Mutating a minibinder against a Burkholderia ricin B lectin domain protein

The target was a ricin B lectin domain-containing protein from Burkholderia, or possibly one domain of it: MSQYIIEYAAQKNFAIGVTDKMAGKSVVLLDLRKNPDPSKYIWEVQDDFTIALHSSSDNLIIDAANLTDQSPLILSTYDPDNVTKTQKWRYKDSFFKNDTNTKYCIDLDNRKVSDGSTIWVYTSNGSPAQQWILSPYSSQFVEQLTNLK

The starting binder was a 93-residue minibinder: MSEEELEKEIEERRKEAKKIFKEALKYFKEAEKDPKIKEKLEEEFDRAYSLVLKILFPPEDLEDELKQLEELIKEAEELLEEIKRKFEEAKSQ

Predicted complex (target, then binder):
């Protein structure tokens, strides 16, 4: 079992997601309060360090066009026989660092916590903009939500 | 209807919805024990999650909230019946 909501650690109800489930489209921060369709933000963190959109029929993964500061994250078509260095991310201690070059990590543009905010590659600096929680997408998760009613 | 009456009706509807979701969760917990059953209920699980979110984050206007809640309860009841049917079919195979 490897299905997760990747939540922004510093502020509740925000998660890594997409507005369009197509290759080339941006990966952004979503406000869960405005986005009840989980197919836009349920991810599988795979053994080859790719992060796949679970409900995608197009087999889409998180990619960075470049490993440089401020390069936006995008969706790319997954080819398990040819995973590039821009598609490999290791989760450890709340950070997603690039597997090939740990200088870079997944970062929220200027800590701008709003629906649709840019998520990009940035030099690792340990700030809250770079900290994420993997929350398992399970009946236990839904049960905890109903208990908040 | 007064704000007090709307708030009381909303609270009663929330309790009704909670009861439906508690029952649905019993099926999902059982389904998670068998990957084949879990796979057959993935769409229903996503719908249940979506309905829970809509109830937790309602519109600000109380009349709109009550109207939405009544619609969501009907959807939740239909979803629960679909969960039961699919669970029993998957279990019998």
């Amino acid at each position: 079992m490897s299905q997760y909501i990747i939540e922004y650690a510093a502020q509740k109800n925000f998660a890594i997601g997409v507005t369009d489930k197509m290759a080339g489209k941006s990966v952004v921060l979503l406000d869960l309060r405005k986005n009840p369709d989980p197919s836009k933000y349920i991810w599988e963190v795979q053994d080859d360090f790719t992060i796949a959109l679970h409900s995608s029929s197009d087999n889409l993964i998180i990619d960075a066009a470049n490993l440089t500061d401020q390069s936006p994250l995008i969706l790319s078509t997954y080819d398990p026989d040819n995973v590039t260095k821009t598609q490999k991310w290791r989760y450890k201690d709340s950070f997603f660092k690039n597997d090939t070059n740990t200088k870079y990590c997944i970062d929220l543009d200027n800590r701008k916590v709003s629906d649709g905010s840019t998520i990009w590659v940035y030099t690792s600096n340990g700030s809250p903009a770079q900290q994420w929680i993997l929350s398992p997408y399970s009946s236990q998760f839904v049960e905890q939500l109903t208990n908040l009613k | 209807m007064s704000e007090e009456e709307l708030e009381k009706e909303i609270e009663e509807r929330r309790k009704e919805a909670k009861k439906i979701f508690k029952e649905a969760l019993k099926y999902f917990k059982e389904a998670e024990k068998d990957p084949k059953i879990k796979e057959k209920l993935e769409e229903e699980f996503d719908r249940a999650y979506s309905l829970v979110l809509k109830i937790l984050f309602p519109p600000e206007d109380l009349e709109d909230e009550l109207k939405q809640l009544e619609e969501l309860i009907k959807e939740a009841e239909e979803l629960l019946e679909e969960i039961k049917r699919k669970f029993e079919e998957a279990k019998s195979q």

The site comprised the target's C-terminal helical stretch, from Tyr137 onward, and a neighbouring patch around Arg33, Pro36 and Pro38. The binder's first helix lay against the helical stretch, while its second reached both regions. All structures and effects described here came from computational prediction, not measurement, and real binding may differ.

In round 1, Leu25Asp/Phe45Trp seemed to hurt predicted binding relative to the starting design, which remained the running best. Leu25 had rested on the target's Ser139, Val142 and Glu143, whereas Asp25 met only Phe141. Trp45 kept the target's Tyr137 and Ser138 but let go of Ser139 and Val142. The binder moved, breaking its Lys29 salt bridge to the target's Glu143. Neither mutation could be blamed separately.

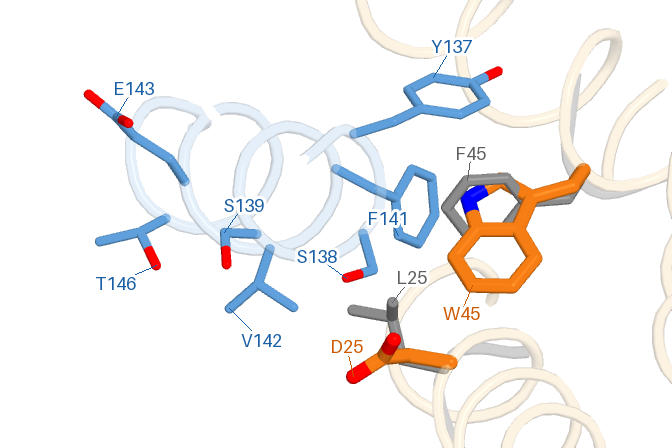
Leu25Asp/Phe45Trp near the target's Tyr137, Phe141 and Val142, with old side chains in gray, new ones in orange and target residues in blue. These views use one predicted model apiece and draw its polar contacts as dashes; the discussion ignores those that don't recur across predictions.

When introduced in round 2, Val52Thr was predicted to impair binding severely and was dropped. In the second helix, Val52 had packed against the target's Leu145 and Thr146; threonine instead hydrogen-bonded to Gln144. The two side chains are similar in size, so the result suggested that this spot needed a nonpolar surface.

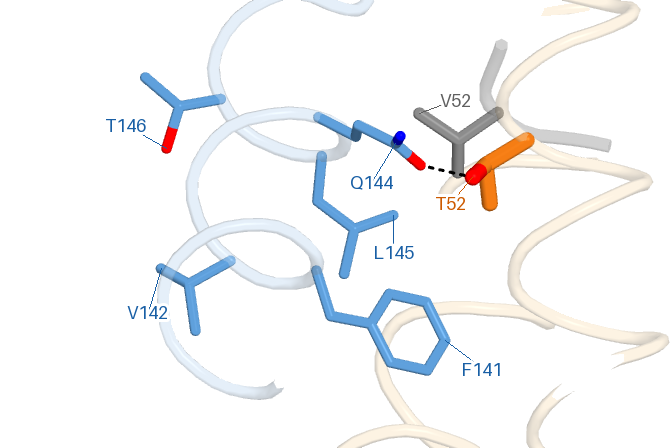
Val52Thr with the target's Gln144, Leu145 and Thr146.

With Lys54Ile, in round 3, the target was expected to be held more tightly, and this became the running best. Both side chains touched the target's Pro36, whose nonpolar ring plausibly suited isoleucine better. The binder also settled differently: Lys29 lost its salt bridge, Phe21 reached the target's Leu145, and Arg14 and Lys18 hydrogen-bonded to the backbone of the target's Lys149 and Leu148, respectively.

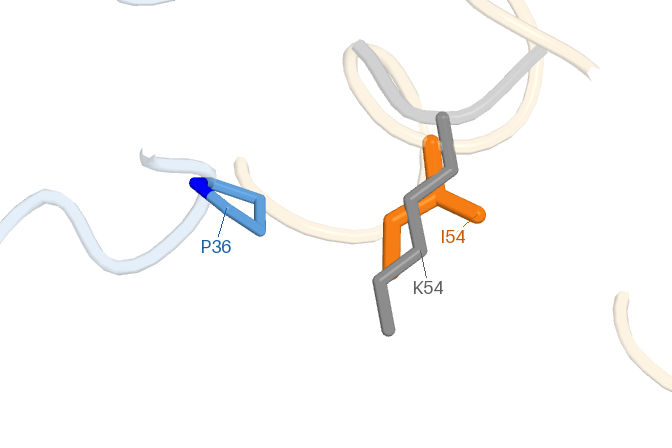
Lys54Ile beside the target's Pro36.

Round 4 brought Glu42Asp, which seemed to help in the model and was carried forward. The shorter acid, in the second helix, still lay against the target's His54 but gave up the glutamate's hydrogen bond to it. The contacts alone did not explain the gain.

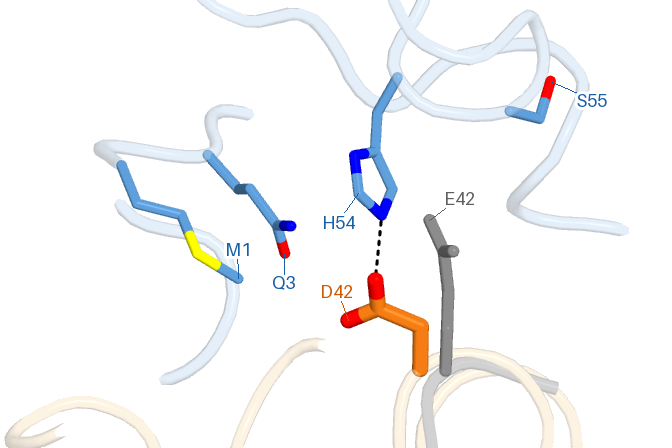
Glu42Asp near the target's Gln3, His54 and Ser55.

Introduced in round 5, Lys22Phe had essentially no effect on predicted binding and was not kept. Lysine and phenylalanine both leaned from the first helix onto the target's Leu145, so the lysine's hydrocarbon stem may already have supplied enough contact.

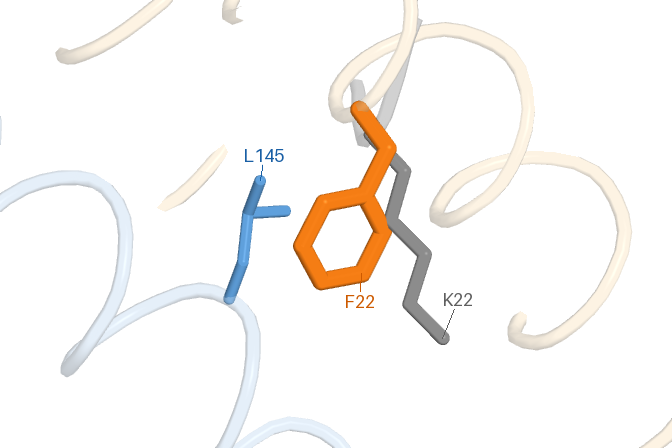
Lys22Phe beside the target's Leu145.

Had round 6's Ser50Trp been adopted, the predicted hold on the target would have been far weaker. The small serine in the second helix had hydrogen-bonded to the backbone of the target's Pro36. Tryptophan replaced that bond with packing against Pro36 and Arg33, and the binder shifted, pulling Phe28 off the target's Tyr137 and Ser138. The large ring probably did not fit the existing arrangement.

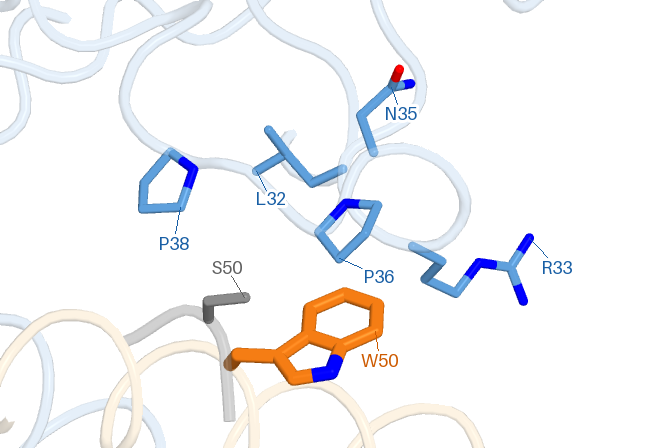
Ser50Trp with the target's Arg33, Pro36 and Pro38.

The Asp42Lys mutation of round 7 seemed to hurt predicted binding badly and was rejected. Lysine kept contact with the target's His54 and added a hydrogen bond to Ser56, but the binder's Lys38 lost its bond to the target's Gln3. Since both acids had fared better here, positive charge was a likely culprit.

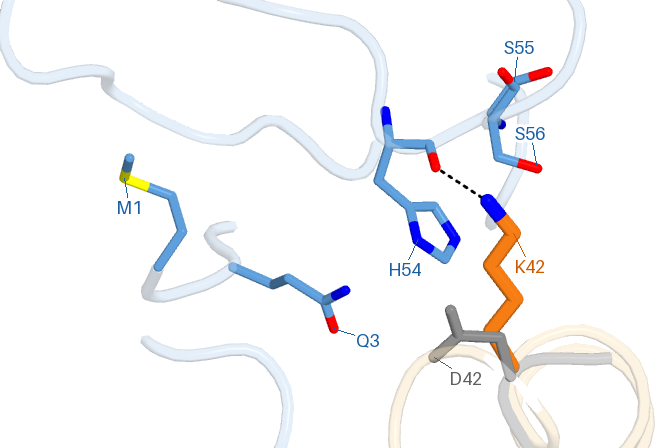
Asp42Lys near the target's Gln3, His54 and Ser56.

When introduced together in round 8, Tyr49Phe/Val52Leu improved computed binding and gave a new running best. Phe49 retained the tyrosine's contacts with the target's Pro38, Tyr137, Gln140, Phe141 and Gln144, and added Ile5. Leu52 kept the target's Phe141, Gln144 and Leu145, where valine had by then been sitting, and extended to Leu148. Fuller nonpolar packing was a reasonable explanation, though the credit could not be divided.

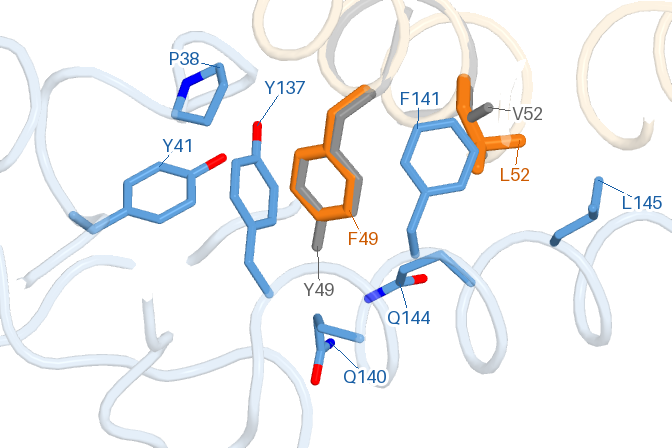
Tyr49Phe/Val52Leu among the target's Pro38, Tyr137, Phe141, Gln144 and Leu145.

With Phe28Met/Lys38Ile, in round 9, the target was expected to be held much more weakly, so the pair was discarded. Phe28, in the first helix, had covered the target's Tyr137, Ser138 and Phe141; methionine only grazed Ser139. Ile38 could not replace the lysine's hydrogen bond to the target's Gln3 and found no lasting partner. The binder changed position, and either loss could have been responsible.

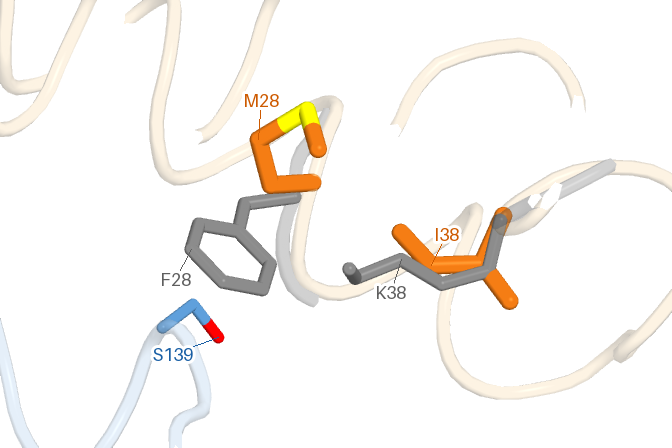
Phe28Met/Lys38Ile near the target's Ser139, with the old binder superimposed on the new pose.

In round 10, Leu56His seemed very damaging in the prediction and was not retained. At the end of the second helix, leucine had packed against the target's Gln144, Asn147 and Leu148. Histidine kept Leu148 and hydrogen-bonded to Gln144, but lost Asn147, while several first-helix contacts disappeared. As in round 2, a bond to the target's Gln144 apparently made a poor substitute for nonpolar packing.

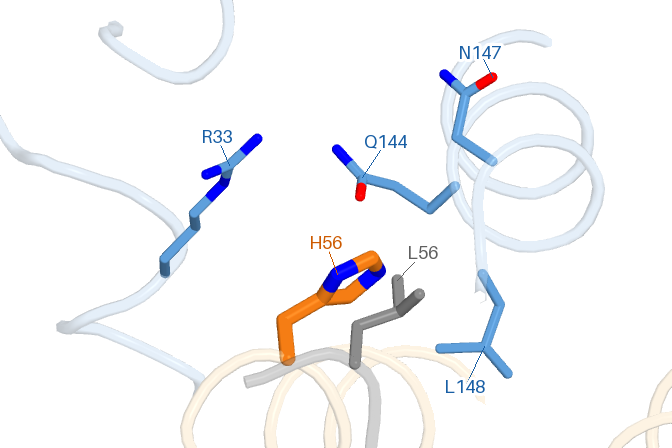
Leu56His with the target's Gln144, Asn147 and Leu148.

When introduced in round 11, Phe49His sharply impaired predicted binding and was set aside. Phenylalanine had sat between the target's Ile5, Pro38 and C-terminal helix. With histidine, the binder could not be placed reliably, so no new contacts could be read. A smaller, more polar ring presumably suited this largely hydrophobic pocket poorly.

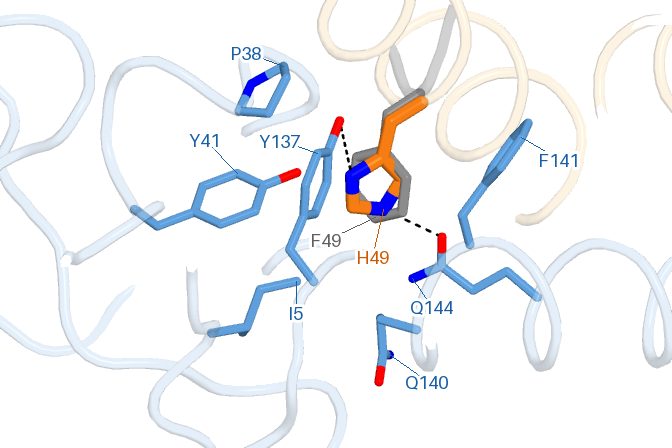
Phe49His with the target's Ile5, Pro38, Tyr137 and Phe141.

Had Asp46Ile been adopted in round 12, the modelled grip on the target would have been weaker. From the second helix, aspartate had touched the target's Pro38 and hydrogen-bonded to His54 and Tyr137. Isoleucine packed against the target's Pro38, Ile42 and Tyr137 but could form neither bond, and the binder shifted. Those polar links were probably worth more than the added packing.

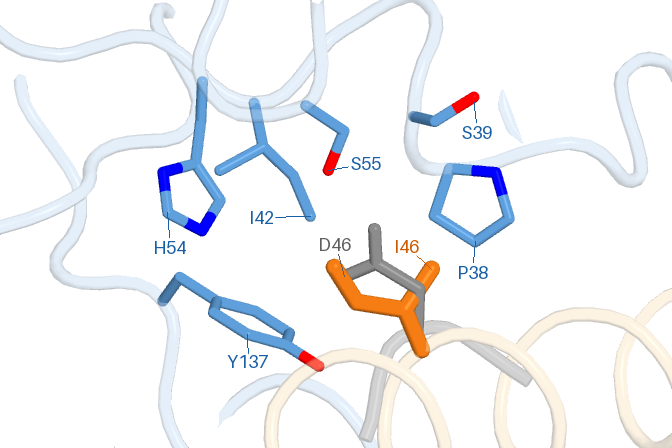
Asp46Ile among the target's Pro38, Ile42, His54 and Tyr137.

Round 13's Phe57Tyr seemed to hurt predicted binding greatly and was left behind. Both rings, in the loop after the second helix, lay on the target's Arg33, so the local contact did not explain the penalty. The binder did move, however, and Arg14 and Lys18 lost links to the target's Leu148, while Phe21 left the target's Phe141.

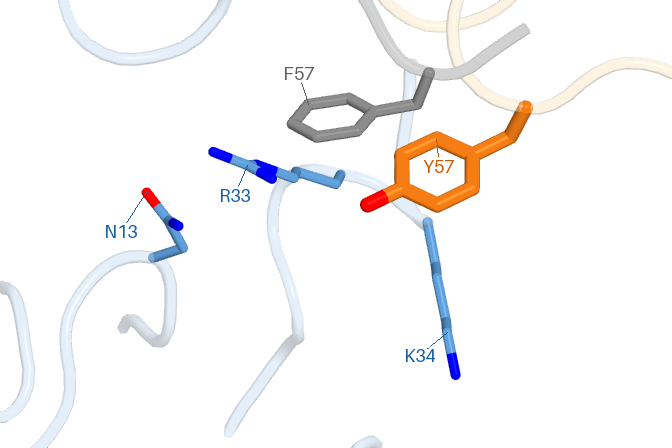
Phe57Tyr near the target's Asn13, Arg33 and Lys34.

Introduced in round 14, Phe49Met was computed to impair binding severely and was rejected. Methionine preserved most of the ring's contacts but missed the target's Ile5, and the binder's Asp46 came away from the target's Pro38. Taken with the tyrosine and histidine variants, this suggested that the pocket wanted a broad six-membered aromatic ring, and that hydrophobicity alone was insufficient.

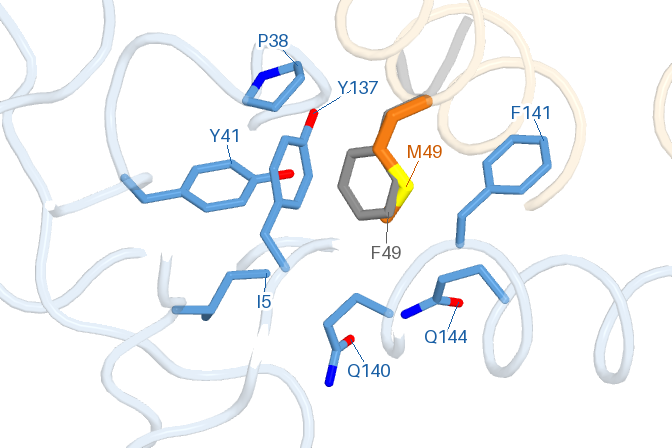
Phe49Met with the target's Ile5, Pro38, Tyr137 and Phe141.

With Phe21Met, in round 15, the target was expected to be held more weakly, and the running best stood. Phe21 had spanned the target's Phe141 and Leu145 from the first helix, while methionine reached only Leu145. The binder's Glu32 also lost its hydrogen bond to the target's Ser138. Losing the contact between aromatic rings was a likely cost.

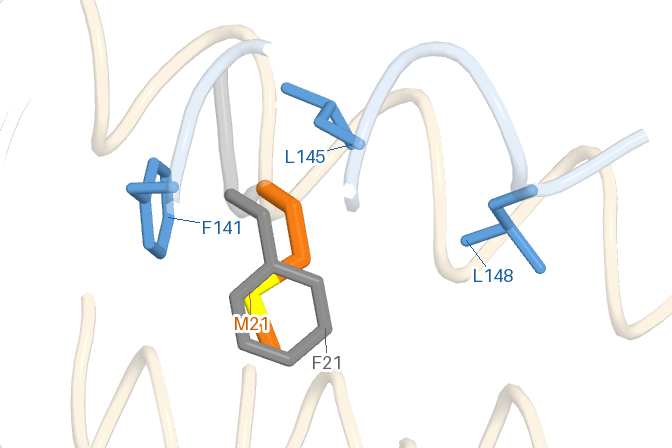
Phe21Met beside the target's Phe141, Leu145 and Leu148.

The Ala17Leu mutation of round 16 seemed to hurt considerably in the model and was dropped. Alanine had just brushed the target's Leu148, yet the larger leucine made no stable contact with the target. Along the same helix, Arg14, Phe21 and Glu32 lost contacts, perhaps because the extra bulk disturbed how that helix sat.

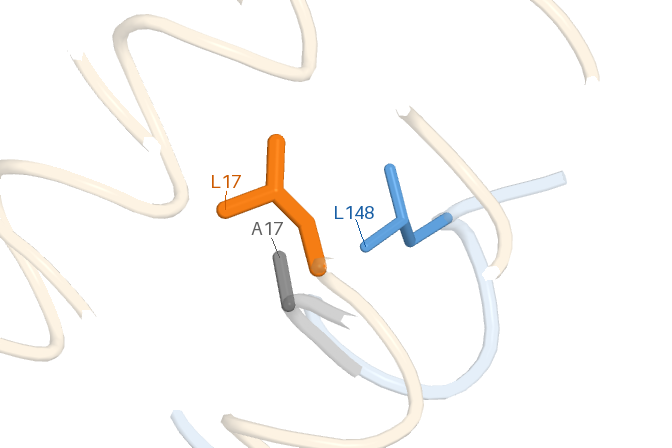
Ala17Leu near the target's Leu148.

When introduced in round 17, Arg14Met/Glu32Pro impaired predicted binding and was not kept. Met14 rested on the target's Lys149, where arginine had rested on Leu148. Pro32 lost the glutamate's hydrogen bond to the target's Ser138 and had no steady partner. Proline can also distort a helix, but the two effects were not separated.

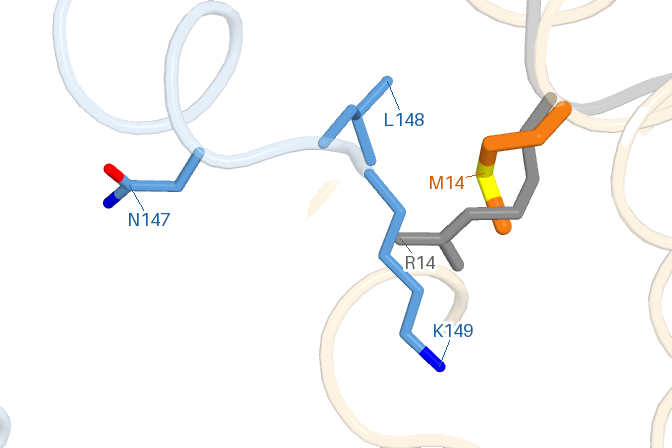
Arg14Met with the target's Asn147, Leu148 and Lys149.

Had Lys29Phe been adopted in round 18, the target would have been held about equally tightly, according to the prediction. Lysine had only skimmed the target's Val142, whereas phenylalanine packed against Val142 and Ser138. The extra contact brought no clear benefit, and the running best was unchanged.

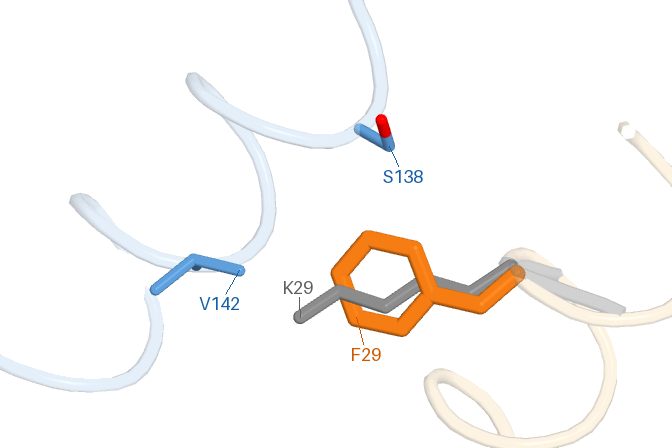
Lys29Phe beside the target's Ser138 and Val142.

The best design overall was therefore that of round 8, carrying Glu42Asp/Tyr49Phe/Val52Leu/Lys54Ile. It was predicted to bind far better than the starting design, with a confidently modelled interface. Its sequence was: MSEEELEKEIEERRKEAKKIFKEALKYFKEAEKDPKIKEKLDEEFDRAFSLLLIILFPPEDLEDELKQLEELIKEAEELLEEIKRKFEEAKSQ

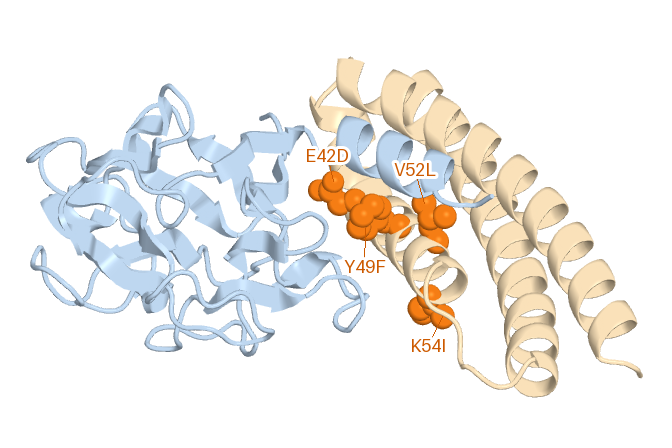
The final complex, with the target in pale blue, the binder in pale orange and side chains that differ from the start as orange spheres.

The predictions favored a hydrophobic centre built around the target's Phe141, Leu145 and Leu148. On the binder, that meant phenylalanine at 49, reaching toward the target's Ile5 and Pro38, phenylalanine at 21, and aliphatic side chains at 52 and 56. Leu25 and Phe28 also covered this surface, although they were mutated only in pairs. On the neighbouring patch, the model preferred isoleucine to lysine at 54, against the target's Pro36, and phenylalanine to tyrosine at 57, against its Arg33.

Around that centre, the predictions favored short polar side chains: Asp42 by the target's Gln3 and His54, Asp46 bonded to its His54 and Tyr137, and Ser50 bonded to its Pro36 backbone. Binder positions 22 and 29 tolerated either lysine or phenylalanine. The changes to avoid, by these predictions, were polar replacements at 49, 52 and 56, methionine in place of the rings at 21 and 49, bulk at 17 and 50, positive charge at 42, and a nonpolar side chain at 46.